The target is NADH dehydrogenase from Bacteroidota.

Target sequence: MAEKIEITICLGSSCFSRGNGKALKAINAFLEENKLKDKVFFHGELCTGNCAKGPILKVEDKLYEEVDPDSVVEILNGVFGLV

Starting antibody Fv, numbered sequentially along each chain: VH: QVQLVQSGAEVKKPGSSVKVSCKASGYTEDYDFMHWVRQAPGQGLEWIGYIWLFNDDTEYNQKFKDKATITADESTNTAYMELSSLRSEDTAVYYCARQRGDIYYWGQGTLVTVSS VL: DIQMTQSPSTLSASVGDRVTITCSASSSVNELHWYQQKPGKAPKLLIYTASNLASGVPARFSGSGSGTEFTLTISSLQPDDFATYYCHQVSSKPFTFGQGTKVEVK

Folding the sequences together gives this model.
């Protein structure tokens, strides 16, 4: 019964080099700005099994491919019902 | 640059435990991963597990999940690996490796010798 | 577990030779790295994600391959290149290494 949402970001060499290092910072800033840090379990992962389609972000059971710093913010806005 | 300095060599008896430290200096990031890898004498490399330094989340090679415990102390920039119930086959050089994307920094290794 | 098998296990070569080492995976991998290790030293990353040269690594090193078959090439072997080389997959846990290829003086 965790009320928290699981968010996983791929930080393996391929995903990191394609922009997930920057996406990580965007996610962290988003969670801080919206006071959402206590509502998520945020995980770093070195391989999600989908690195060829990276950068990868996973929210609960849903996998998002080819993300970037802007699209991860859009995804999280949708997840938390923000505009 | 990051530099990793590991604790010194240990000689242990079977059944005991050991805690190896890995202190980082230089430019570190809290989203780095700290891996532990071992190499038995004359043998290849074996991945033990990692800790994600951002939130201390850990992952283990199933072979080591009841053998190794990986922790970190952010205030001292030091990661630890404790090995329990040591056996002679645990004799190896143990390395820490700090990963930031495609960049890897390695410690100098710590020899743990388990002998009766 | 994904098994990584290197060939050859030992390779005798002379300075200036072109050296080729192969790595076969028991199932498909998409994060494959190559390491160099000298006696008494920690491994050093050479190639990440099959084909990308790590920072500070000489251009004579290159990597290729995908899926289950990967190759490390040293275009003109130098005295500093006599070492053991390992492939390492970071695609499926547990992350595994090849058994190593020792490149030694002919």
């Amino acid at each position: 019964m965790a009320e928290k949402i699981e968010i996983t970001i791929c930080l393996g060499s391929s995903c990191f080099s394609r922009g997930n290092g920057k996406a990580l910072k965007a996610i962290n800033a988003f969670l801080e700005e919206n006071k959402l840090k206590d509502k998520v379990f945020f995980h770093g992962e070195l391989c999600t099994g989908n690195c060829a389609k990276g950068p990868i972000l996973k929210v609960e059971d849903k996998l998002y491919e080819e993300v970037d710093p802007d699209s991860v913010v859009e995804i999280l806005n949708g997840v938390f019902g923000l505009v | 640059q990051v530099q990793l300095v590991q604790s010194g060599a240990e000689v242990k008896k079977p059944g005991s435990s050991v805690k190896v430290s890995c202190k980082a200096s230089g430019y570190t990031e809290d989203y780095d991963f700290m891996h532990w890898v071992r190499q038995a004498p004359g043998q290849g490399l074996e991945w033990i597990g990692y800790i994600w330094l951002f939130n201390d989340d850990t992952e283990y090679n199933q072979k080591f999940k009841d053998k190794a415990t990986i922790t970190a102390d952010e205030s001292t920039n030091t990661a630890y690996m404790e090995l329990s119930s040591l056996r002679s086959e645990d004799t190896a050089v143990y390395y820490c490796a700090r990963q930031r994307g495609d960049i890897y920094y390695w410690g100098q290794g710590t020899l743990v010798t388990v002998s009766s | 577990d994904i098994q990584m098998t290197q060939s050859p296990s030992t390779l005798s070569a002379s300075v200036g030779d072109r050296v080729t080492i192969t790595c076969s995976a028991s199932s498909s991998v998409n994060e494959l790295h190559w390491y160099q290790q000298k006696p008494g030293k920690a491994p050093k990353l050479l190639i990440y994600t099959a084909s990308n040269l790590a920072s500070g690594v000489p251009a004579r090193f290159s990597g290729s391959g995908s899926g289950t078959e990967f190759t490390l090439t040293i275009s003109s072997l130098q005295p500093d290149d006599f070492a053991t080389y390992y492939c390492h997959q970071v695609s499926s846990k547990p992350f595994t290494f090849g058994q190593g290829t020792k490149v030694e003086v002919k």

All structures and binding outcomes here are computed predictions, not measurements.

## Mutant 1

Problem: In the starting design, our first template, heavy-chain Phe33 rests against target Leu11, Gly44 and Leu46, and heavy-chain Gly101 makes a backbone hydrogen bond to target Ser13. Do Phe33Ile and Gly101Lys strengthen the binder's hold?

Solution: No, predicted binding gets far weaker. No reliable complex emerges, so contacts cannot show which mutation is responsible.

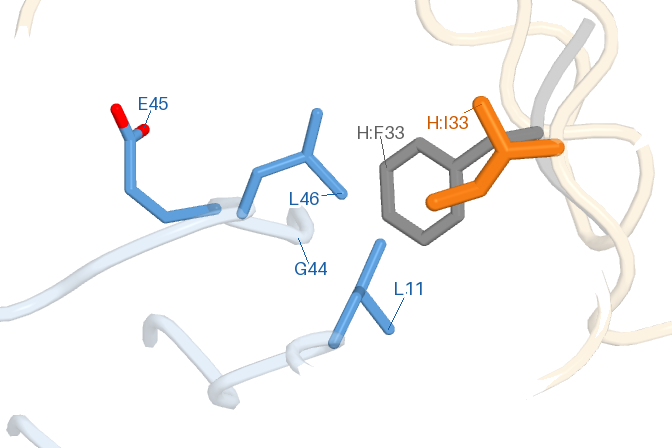
Heavy-chain Phe33Ile, with the old side chain gray, the new one orange, and target Leu11, Gly44 and Leu46 blue. In every panel, a dashed line is a polar contact in that particular model; only those that persist from model to model count as bonds in the text.

## Mutant 2

Problem: Heavy-chain Phe54 lies against target Asn28 and Phe42, and heavy-chain Asp102 against target Ser13. Do Phe54Asn and Asp102Pro improve binding?

Solution: Yes, predicted binding improves, and both mutations enter the template. Asn54 hydrogen-bonds to target Asn28, while Pro102 keeps the serine contact. An amide probably suits this polar partner, and proline may stiffen its loop, but their contributions are not separated.

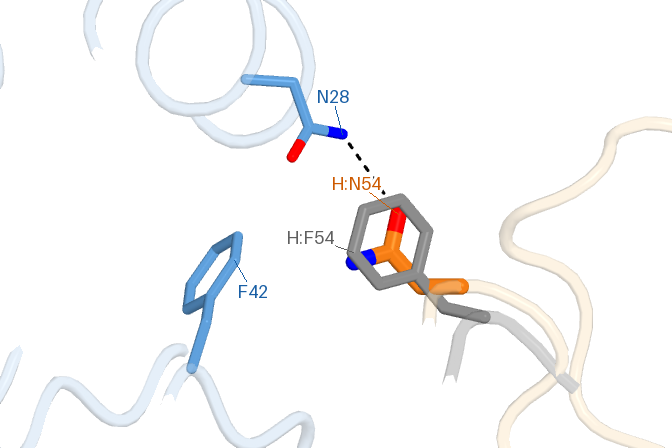
Heavy-chain Phe54Asn beside target Asn28 and Phe42.

## Mutant 3

Problem: Heavy-chain Asn55 hydrogen-bonds to the backbone of target Phe42, and light-chain Phe95 contacts target Leu46. Does a mutant with Asn55Glu and Phe95Trp gain or lose affinity?

Solution: It loses predicted affinity. Both new residues touch the same partners, but the hydrogen bond disappears and light-chain Val90 loses target Leu46. Glutamate cannot donate a hydrogen bond as asparagine can, and tryptophan may crowd its neighbors.

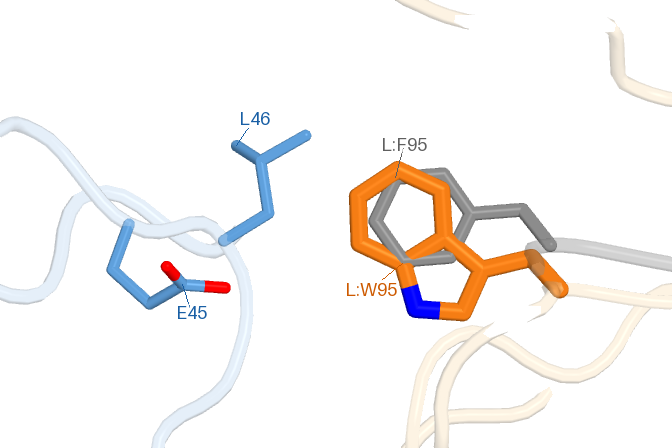
Light-chain Phe95Trp beside target Glu45 and Leu46.

## Mutant 4

Problem: Heavy-chain Tyr31 contacts target Phe16, Leu24 and Lys25, heavy-chain Met34 has no consistent target contact, and light-chain Tyr48 grazes target Ser13. Do Tyr31Asp, Met34Leu and Tyr48Leu make a stronger binder?

Solution: Yes, it is predicted to be stronger and becomes the template. Asp31 keeps target Leu24 and forms a salt bridge with target Lys25, as heavy-chain Glu29 now does too. Heavy-chain Pro102 gains target Phe16. Charge pairing plausibly helps, although the two new leucines, neither steadily touching the target, could contribute indirectly.

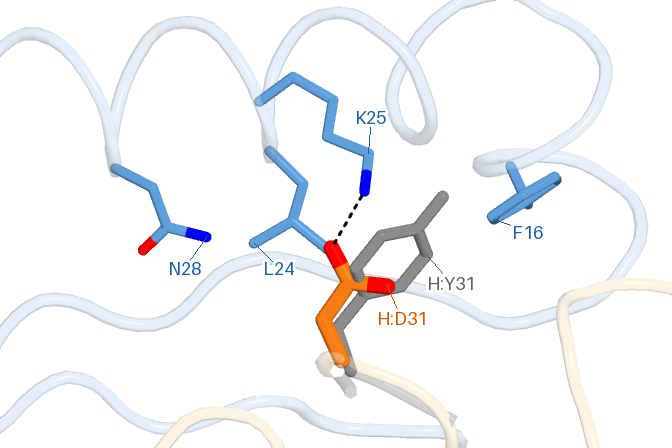
Heavy-chain Tyr31Asp beside target Phe16, Leu24 and Lys25.

## Mutant 5

Problem: Heavy-chain Arg100 leans on target Phe16, near the like charge of target Lys25. Light-chain Glu31 hydrogen-bonds to target Ser13 and Ser14, and light-chain Lys93 forms a salt bridge with target Glu45. Does a mutant with Arg100Glu, Glu31Leu and Lys93Ala outperform the template?

Solution: No, it underperforms badly in the prediction, with no dependable placement on the target. Removing two polar light-chain anchors probably outweighs any relief of charge repulsion.

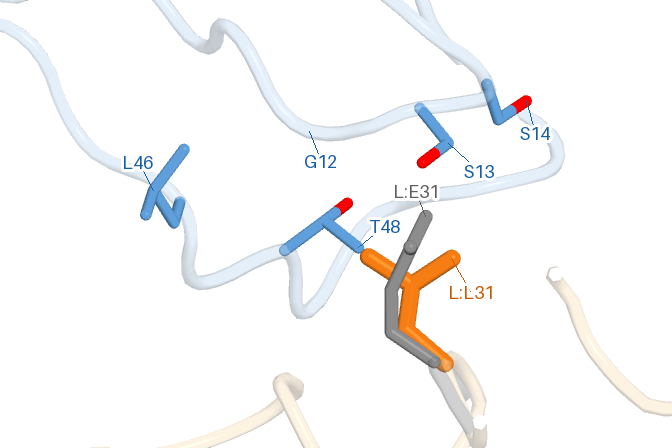
Light-chain Glu31Leu, overlaid on the template's pose, near target Ser13 and Ser14.

## Mutant 6

Problem: Light-chain Val90 touches target Leu46, and light-chain Lys93 pairs with target Glu45. With Val90Thr and Lys93Glu, would the binder hold on more firmly?

Solution: No, it is expected to hold far less firmly. Thr90 only brushes target Leu46 and Cys47, Glu93 has no lasting contact, and heavy-chain Asp31 loses its salt bridge. The charge reversal likely repels target Glu45, while threonine adds polarity beside a hydrophobic partner.

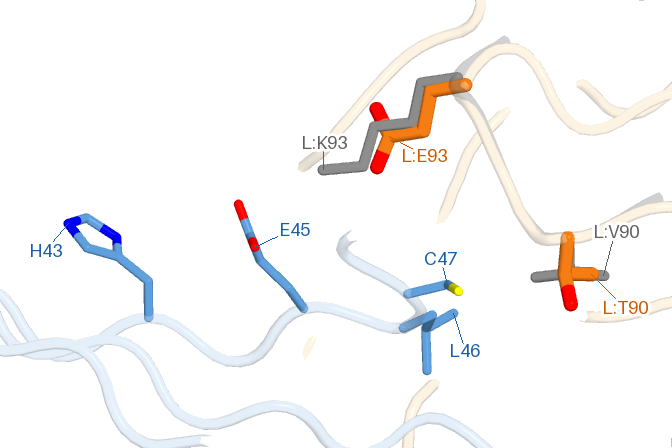
Light-chain Val90Thr and Lys93Glu beside target Glu45, Leu46 and Cys47.

## Mutant 7

Problem: Heavy-chain Pro102 meets target Phe16, light-chain Glu31 hydrogen-bonds to target Ser13 and Ser14, and light-chain Phe95 meets target Leu46. Do Pro102Trp, Glu31Tyr and Phe95Asp strengthen the hold?

Solution: No, computed binding is much weaker. The complex is too uncertain to read contacts from, but losing the glutamate's hydrogen bonds and placing a charge beside leucine are plausible costs.

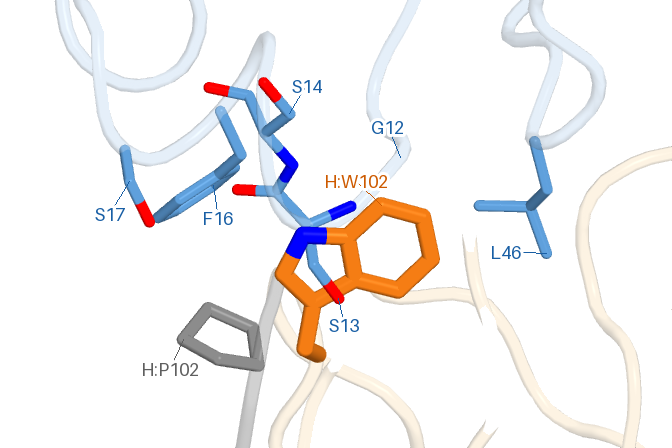
Heavy-chain Pro102Trp, overlaid on the template's pose, near target Ser13, Phe16 and Ser17.

## Mutant 8

Problem: Heavy-chain Asp31 touches target Leu24 and pairs with target Lys25, while light-chain Val90 contacts target Leu46. Do Asp31Tyr and Val90Thr improve binding?

Solution: No, they make predicted binding worse. Tyr31 again covers target Phe16, Leu24 and Lys25 but cannot form a salt bridge, and Thr90 merely skims target Cys47. Broader aromatic contact apparently fails to repay the lost charge pair and valine packing.

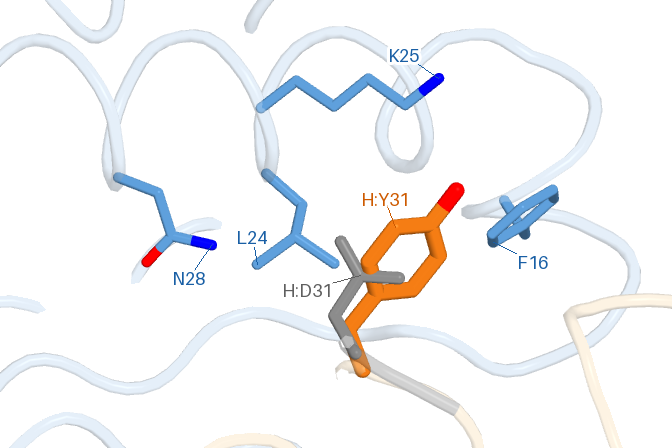
Heavy-chain Asp31Tyr beside target Phe16, Leu24 and Lys25.

## Mutant 9

Problem: Heavy-chain Gly101 grazes target Leu11, Ser13 and Phe16, heavy-chain Pro102 contacts target Phe16, and light-chain Val90 contacts target Leu46. Is affinity gained or lost with Gly101Ile, Pro102Leu and Val90Tyr?

Solution: Predicted affinity falls sharply. The new residues touch target Phe16, Ser13 and Leu46, respectively. However, heavy-chain Arg100 loses target Phe16, and heavy-chain Glu29 and Asp31 lose their salt bridges. The added bulk may shift the binder away from these partners.

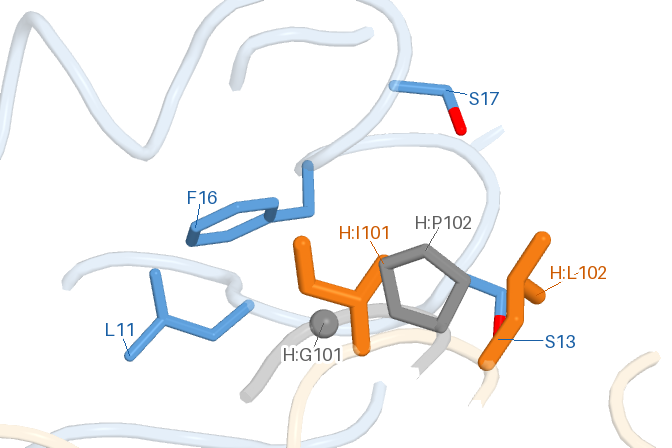
Heavy-chain Gly101Ile and Pro102Leu beside target Leu11, Ser13 and Phe16.

## Mutant 10

Problem: Heavy-chain Asp31 contacts target Leu24 and Lys25, and heavy-chain Asn55 hydrogen-bonds to the backbone of target Phe42. Do Asp31Met and Asn55Met make a stronger binder?

Solution: No, it is modelled as a weaker binder. Met31 lies against target Phe16 and Lys25, and Met55 against target Phe42. Nonpolar contact seems a poor exchange here for a salt bridge and a hydrogen bond.

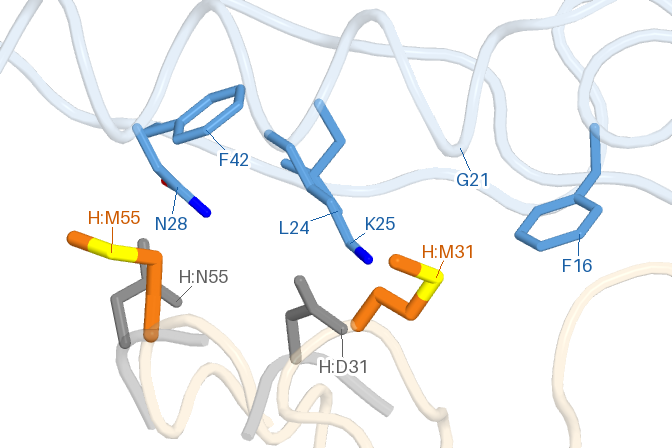
Heavy-chain Asp31Met and Asn55Met beside target Phe16, Lys25 and Phe42.

## Mutant 11

Problem: In the heavy chain, Asn54 hydrogen-bonds to target Asn28, Gln99 contacts target Leu46, and Gly101 brushes target Leu11, Ser13 and Phe16. Does a mutant with Asn54Phe, Gln99Glu and Gly101Ile outperform the template?

Solution: No, it is predicted to fall far short. Phe54 touches target Leu24, Asn28 and Phe42, Glu99 keeps target Leu46, and Ile101 meets target Gly12, Ser13 and Phe16. Yet the hydrogen bond and both salt bridges to target Lys25 vanish, which probably outweighs the extra packing.

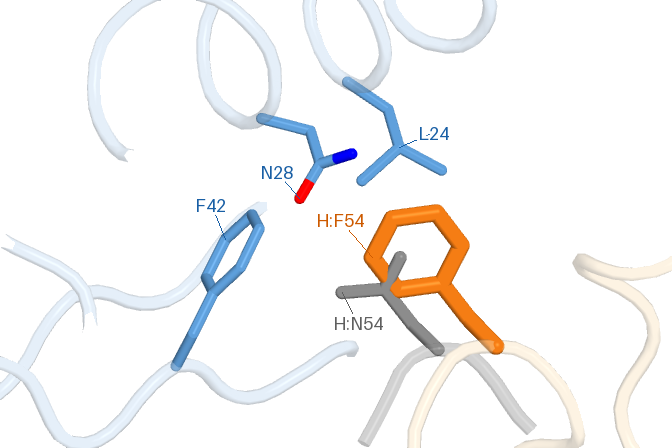
Heavy-chain Asn54Phe beside target Leu24, Asn28 and Phe42.

## Mutant 12

Problem: Heavy-chain Ile103 makes no consistent target contact, and light-chain Phe95 rests against target Leu46. With Ile103Ser and Phe95Leu, would the binder hold on more firmly?

Solution: Yes, the predicted hold is firmer, and both mutations join the template. Ser103 also lacks a steady contact, Leu95 only grazes target Leu46, and heavy-chain Gln99 loses that same partner. The contacts do not explain this gain.

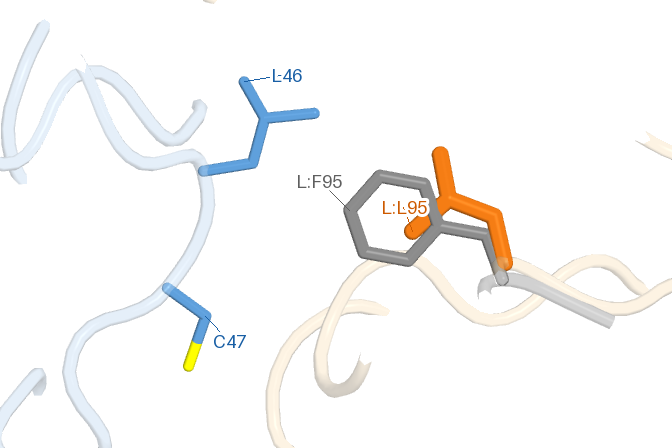
Light-chain Phe95Leu beside target Leu46 and Cys47.

## Mutant 13

Problem: Heavy-chain Asn54 hydrogen-bonds to target Asn28, and heavy-chain Gly101 skims target Leu11, Ser13 and Phe16. Do Asn54Glu and Gly101Tyr strengthen the hold?

Solution: No, modelled binding gets far weaker. Glu54 hardly reaches target Asn28, and Tyr101 lies across target Ser13, Phe16 and Ser17. Heavy-chain Pro102 loses target Phe16, and heavy-chain Asp30 loses a salt bridge to target Lys25. Crowding and the missing hydrogen bond may both contribute.

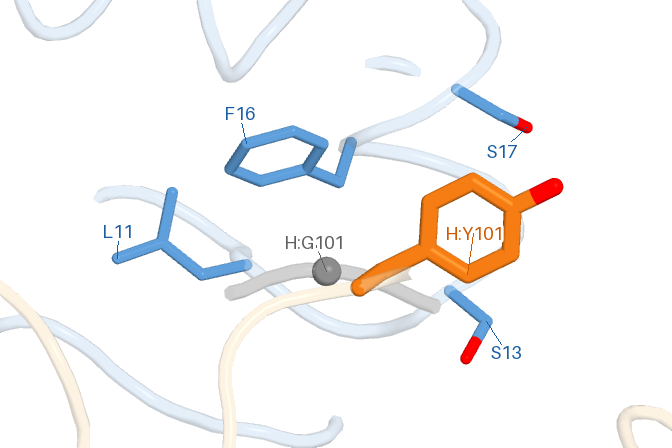
Heavy-chain Gly101Tyr beside target Ser13, Phe16 and Ser17.

## Mutant 14

Problem: Heavy-chain Asn54 hydrogen-bonds to target Asn28, and heavy-chain Pro102 sits against target Ser13 and Phe16. Do Asn54Phe and Pro102Asp improve binding?

Solution: No, predicted binding is far worse. Phe54 trades the hydrogen bond for packing against target Leu24, Asn28 and Phe42. Asp102 only brushes target Ser13, although heavy-chain Gly101 regains its hydrogen bond there. This reversal of mutant 2 supports the asparagine and proline as a pair, without separating them.

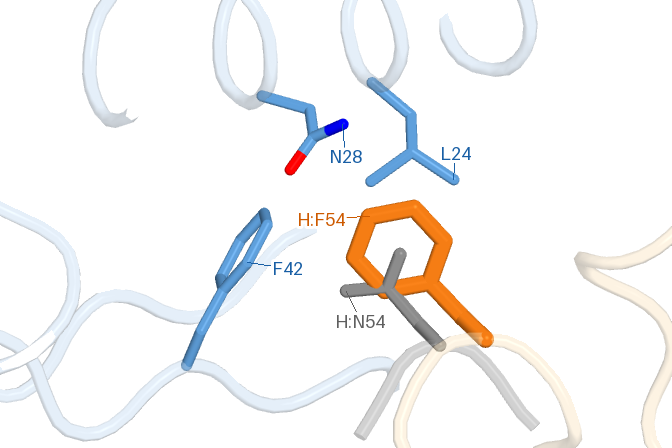
Heavy-chain Asn54Phe near target Leu24, Asn28 and Phe42.

## Mutant 15

Problem: Heavy-chain Trp52 spans target Leu11, Leu24, Phe42, His43 and Gly44, while light-chain Glu31 hydrogen-bonds to the backbone of target Ser13 and Ser14. Is affinity gained or lost with Trp52Ser and Glu31Lys?

Solution: Predicted affinity drops steeply, and no trustworthy complex emerges. Serine cannot fill tryptophan's space, and lysine cannot accept hydrogen bonds from backbone amides, so two anchors are probably lost together.

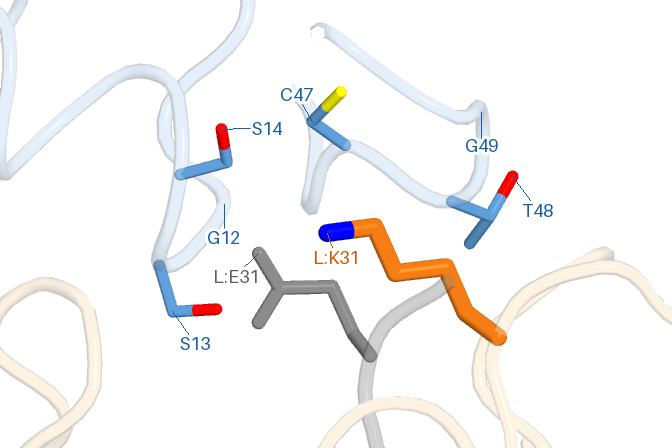
Light-chain Glu31Lys near target Gly12, Ser13 and Ser14.

## Mutant 16

Problem: Heavy-chain Gly101 lightly touches target Leu11, Ser13 and Phe16, light-chain Ser91 grazes target Cys47, and light-chain Lys93 pairs with target Glu45. Do Gly101Ser, Ser91Leu and Lys93Thr make a stronger binder?

Solution: No, it is predicted to be much weaker. Ser101 meets target Ser13 and Leu91 meets target Thr48, but Thr93 has no steady partner. Heavy-chain Asp30 also loses its salt bridge, and heavy-chain Tyr50 loses target Leu46. These losses likely exceed what the new contacts offer.

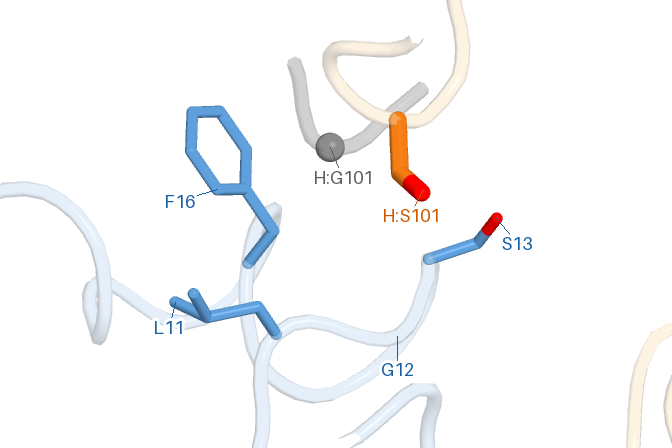
Heavy-chain Gly101Ser beside target Leu11, Ser13 and Phe16.

## Mutant 17

Problem: Heavy-chain Arg100 contacts target Phe16 near target Lys25, and light-chain Lys93 pairs with target Glu45. Does a mutant with Arg100Leu and Lys93Asn outperform the template?

Solution: No, it underperforms in the prediction. Leu100 keeps target Phe16, but Asn93 has no stable contact. Heavy-chain Asp30 and Asp31 lose their salt bridges, though the latter gains a hydrogen bond to target Asn28. The lost charge pairs seem to cost more than reduced repulsion saves.

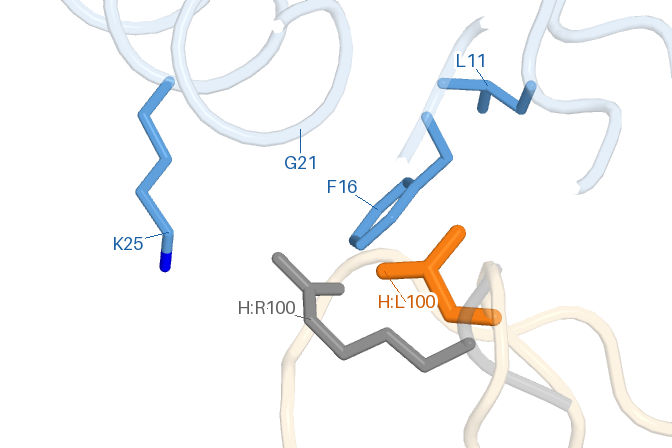
Heavy-chain Arg100Leu beside target Phe16 and Lys25.

## Mutant 18

Problem: Heavy-chain Trp52 covers target Leu11, Leu24 and Phe42 through Gly44, and heavy-chain Asn55 hydrogen-bonds to the backbone of target Phe42. With Trp52Leu and Asn55Tyr, would the binder hold on more firmly?

Solution: No, it is expected to hold far less firmly. Leu52 retains only target Gly44, and Tyr55 touches target Phe42 without the hydrogen bond. Heavy-chain Asp30, Asp31 and Asn54 lose their polar links too, suggesting that the original pair helps seat its neighbors.

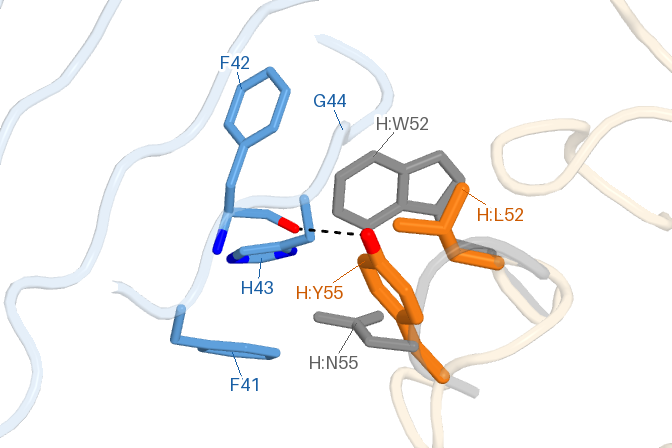
Heavy-chain Trp52Leu and Asn55Tyr, with the template overlaid on the new pose, beside target Phe42, His43 and Gly44.

## The final design

Mutant 12 is the best design, predicted to bind far better than the start. It carries heavy-chain Tyr31Asp, Met34Leu, Phe54Asn, Asp102Pro and Ile103Ser, with light-chain Tyr48Leu and Phe95Leu.

Final sequence: VH: QVQLVQSGAEVKKPGSSVKVSCKASGYTEDDDFLHWVRQAPGQGLEWIGYIWLNNDDTEYNQKFKDKATITADESTNTAYMELSSLRSEDTAVYYCARQRGPSYYWGQGTLVTVSS VL: DIQMTQSPSTLSASVGDRVTITCSASSSVNELHWYQQKPGKAPKLLILTASNLASGVPARFSGSGSGTEFTLTISSLQPDDFATYYCHQVSSKPLTFGQGTKVEVK

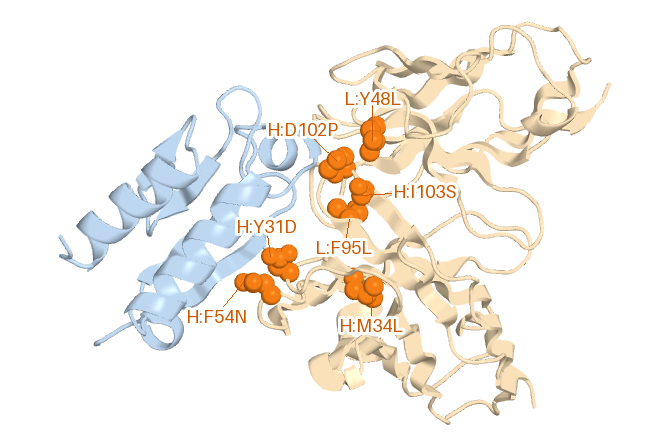
The final complex, with the target pale blue, the binder pale orange, and side chains that differ from the start as orange spheres.

Every mutant combines mutations, so preferences at single positions are inferences. The predictions favor an aromatic core of heavy-chain Phe33, Tyr50 and Trp52 over target Leu11, Leu24, Phe42 through Gly44, and Leu46. Hydrophobic light-chain Val90 and Leu95 border target Leu46, while heavy-chain Arg100 and Pro102 cover target Phe16.

Around this core, they favor matched polar partners. Acidic heavy-chain residues 29 to 31 face target Lys25, and light-chain Lys93 faces target Glu45. Heavy-chain Asn54, Asn55 and Asp57 hydrogen-bond to target Asn28, the Phe42 backbone and His43, respectively, and light-chain Glu31 engages the backbone of target Ser13 and Ser14.

The predictions disfavor shrinking heavy-chain Trp52, adding a side chain at heavy-chain Gly101, making light-chain position 90 or 95 polar, and trading the salt bridges or side-chain hydrogen bonds for extra nonpolar contact.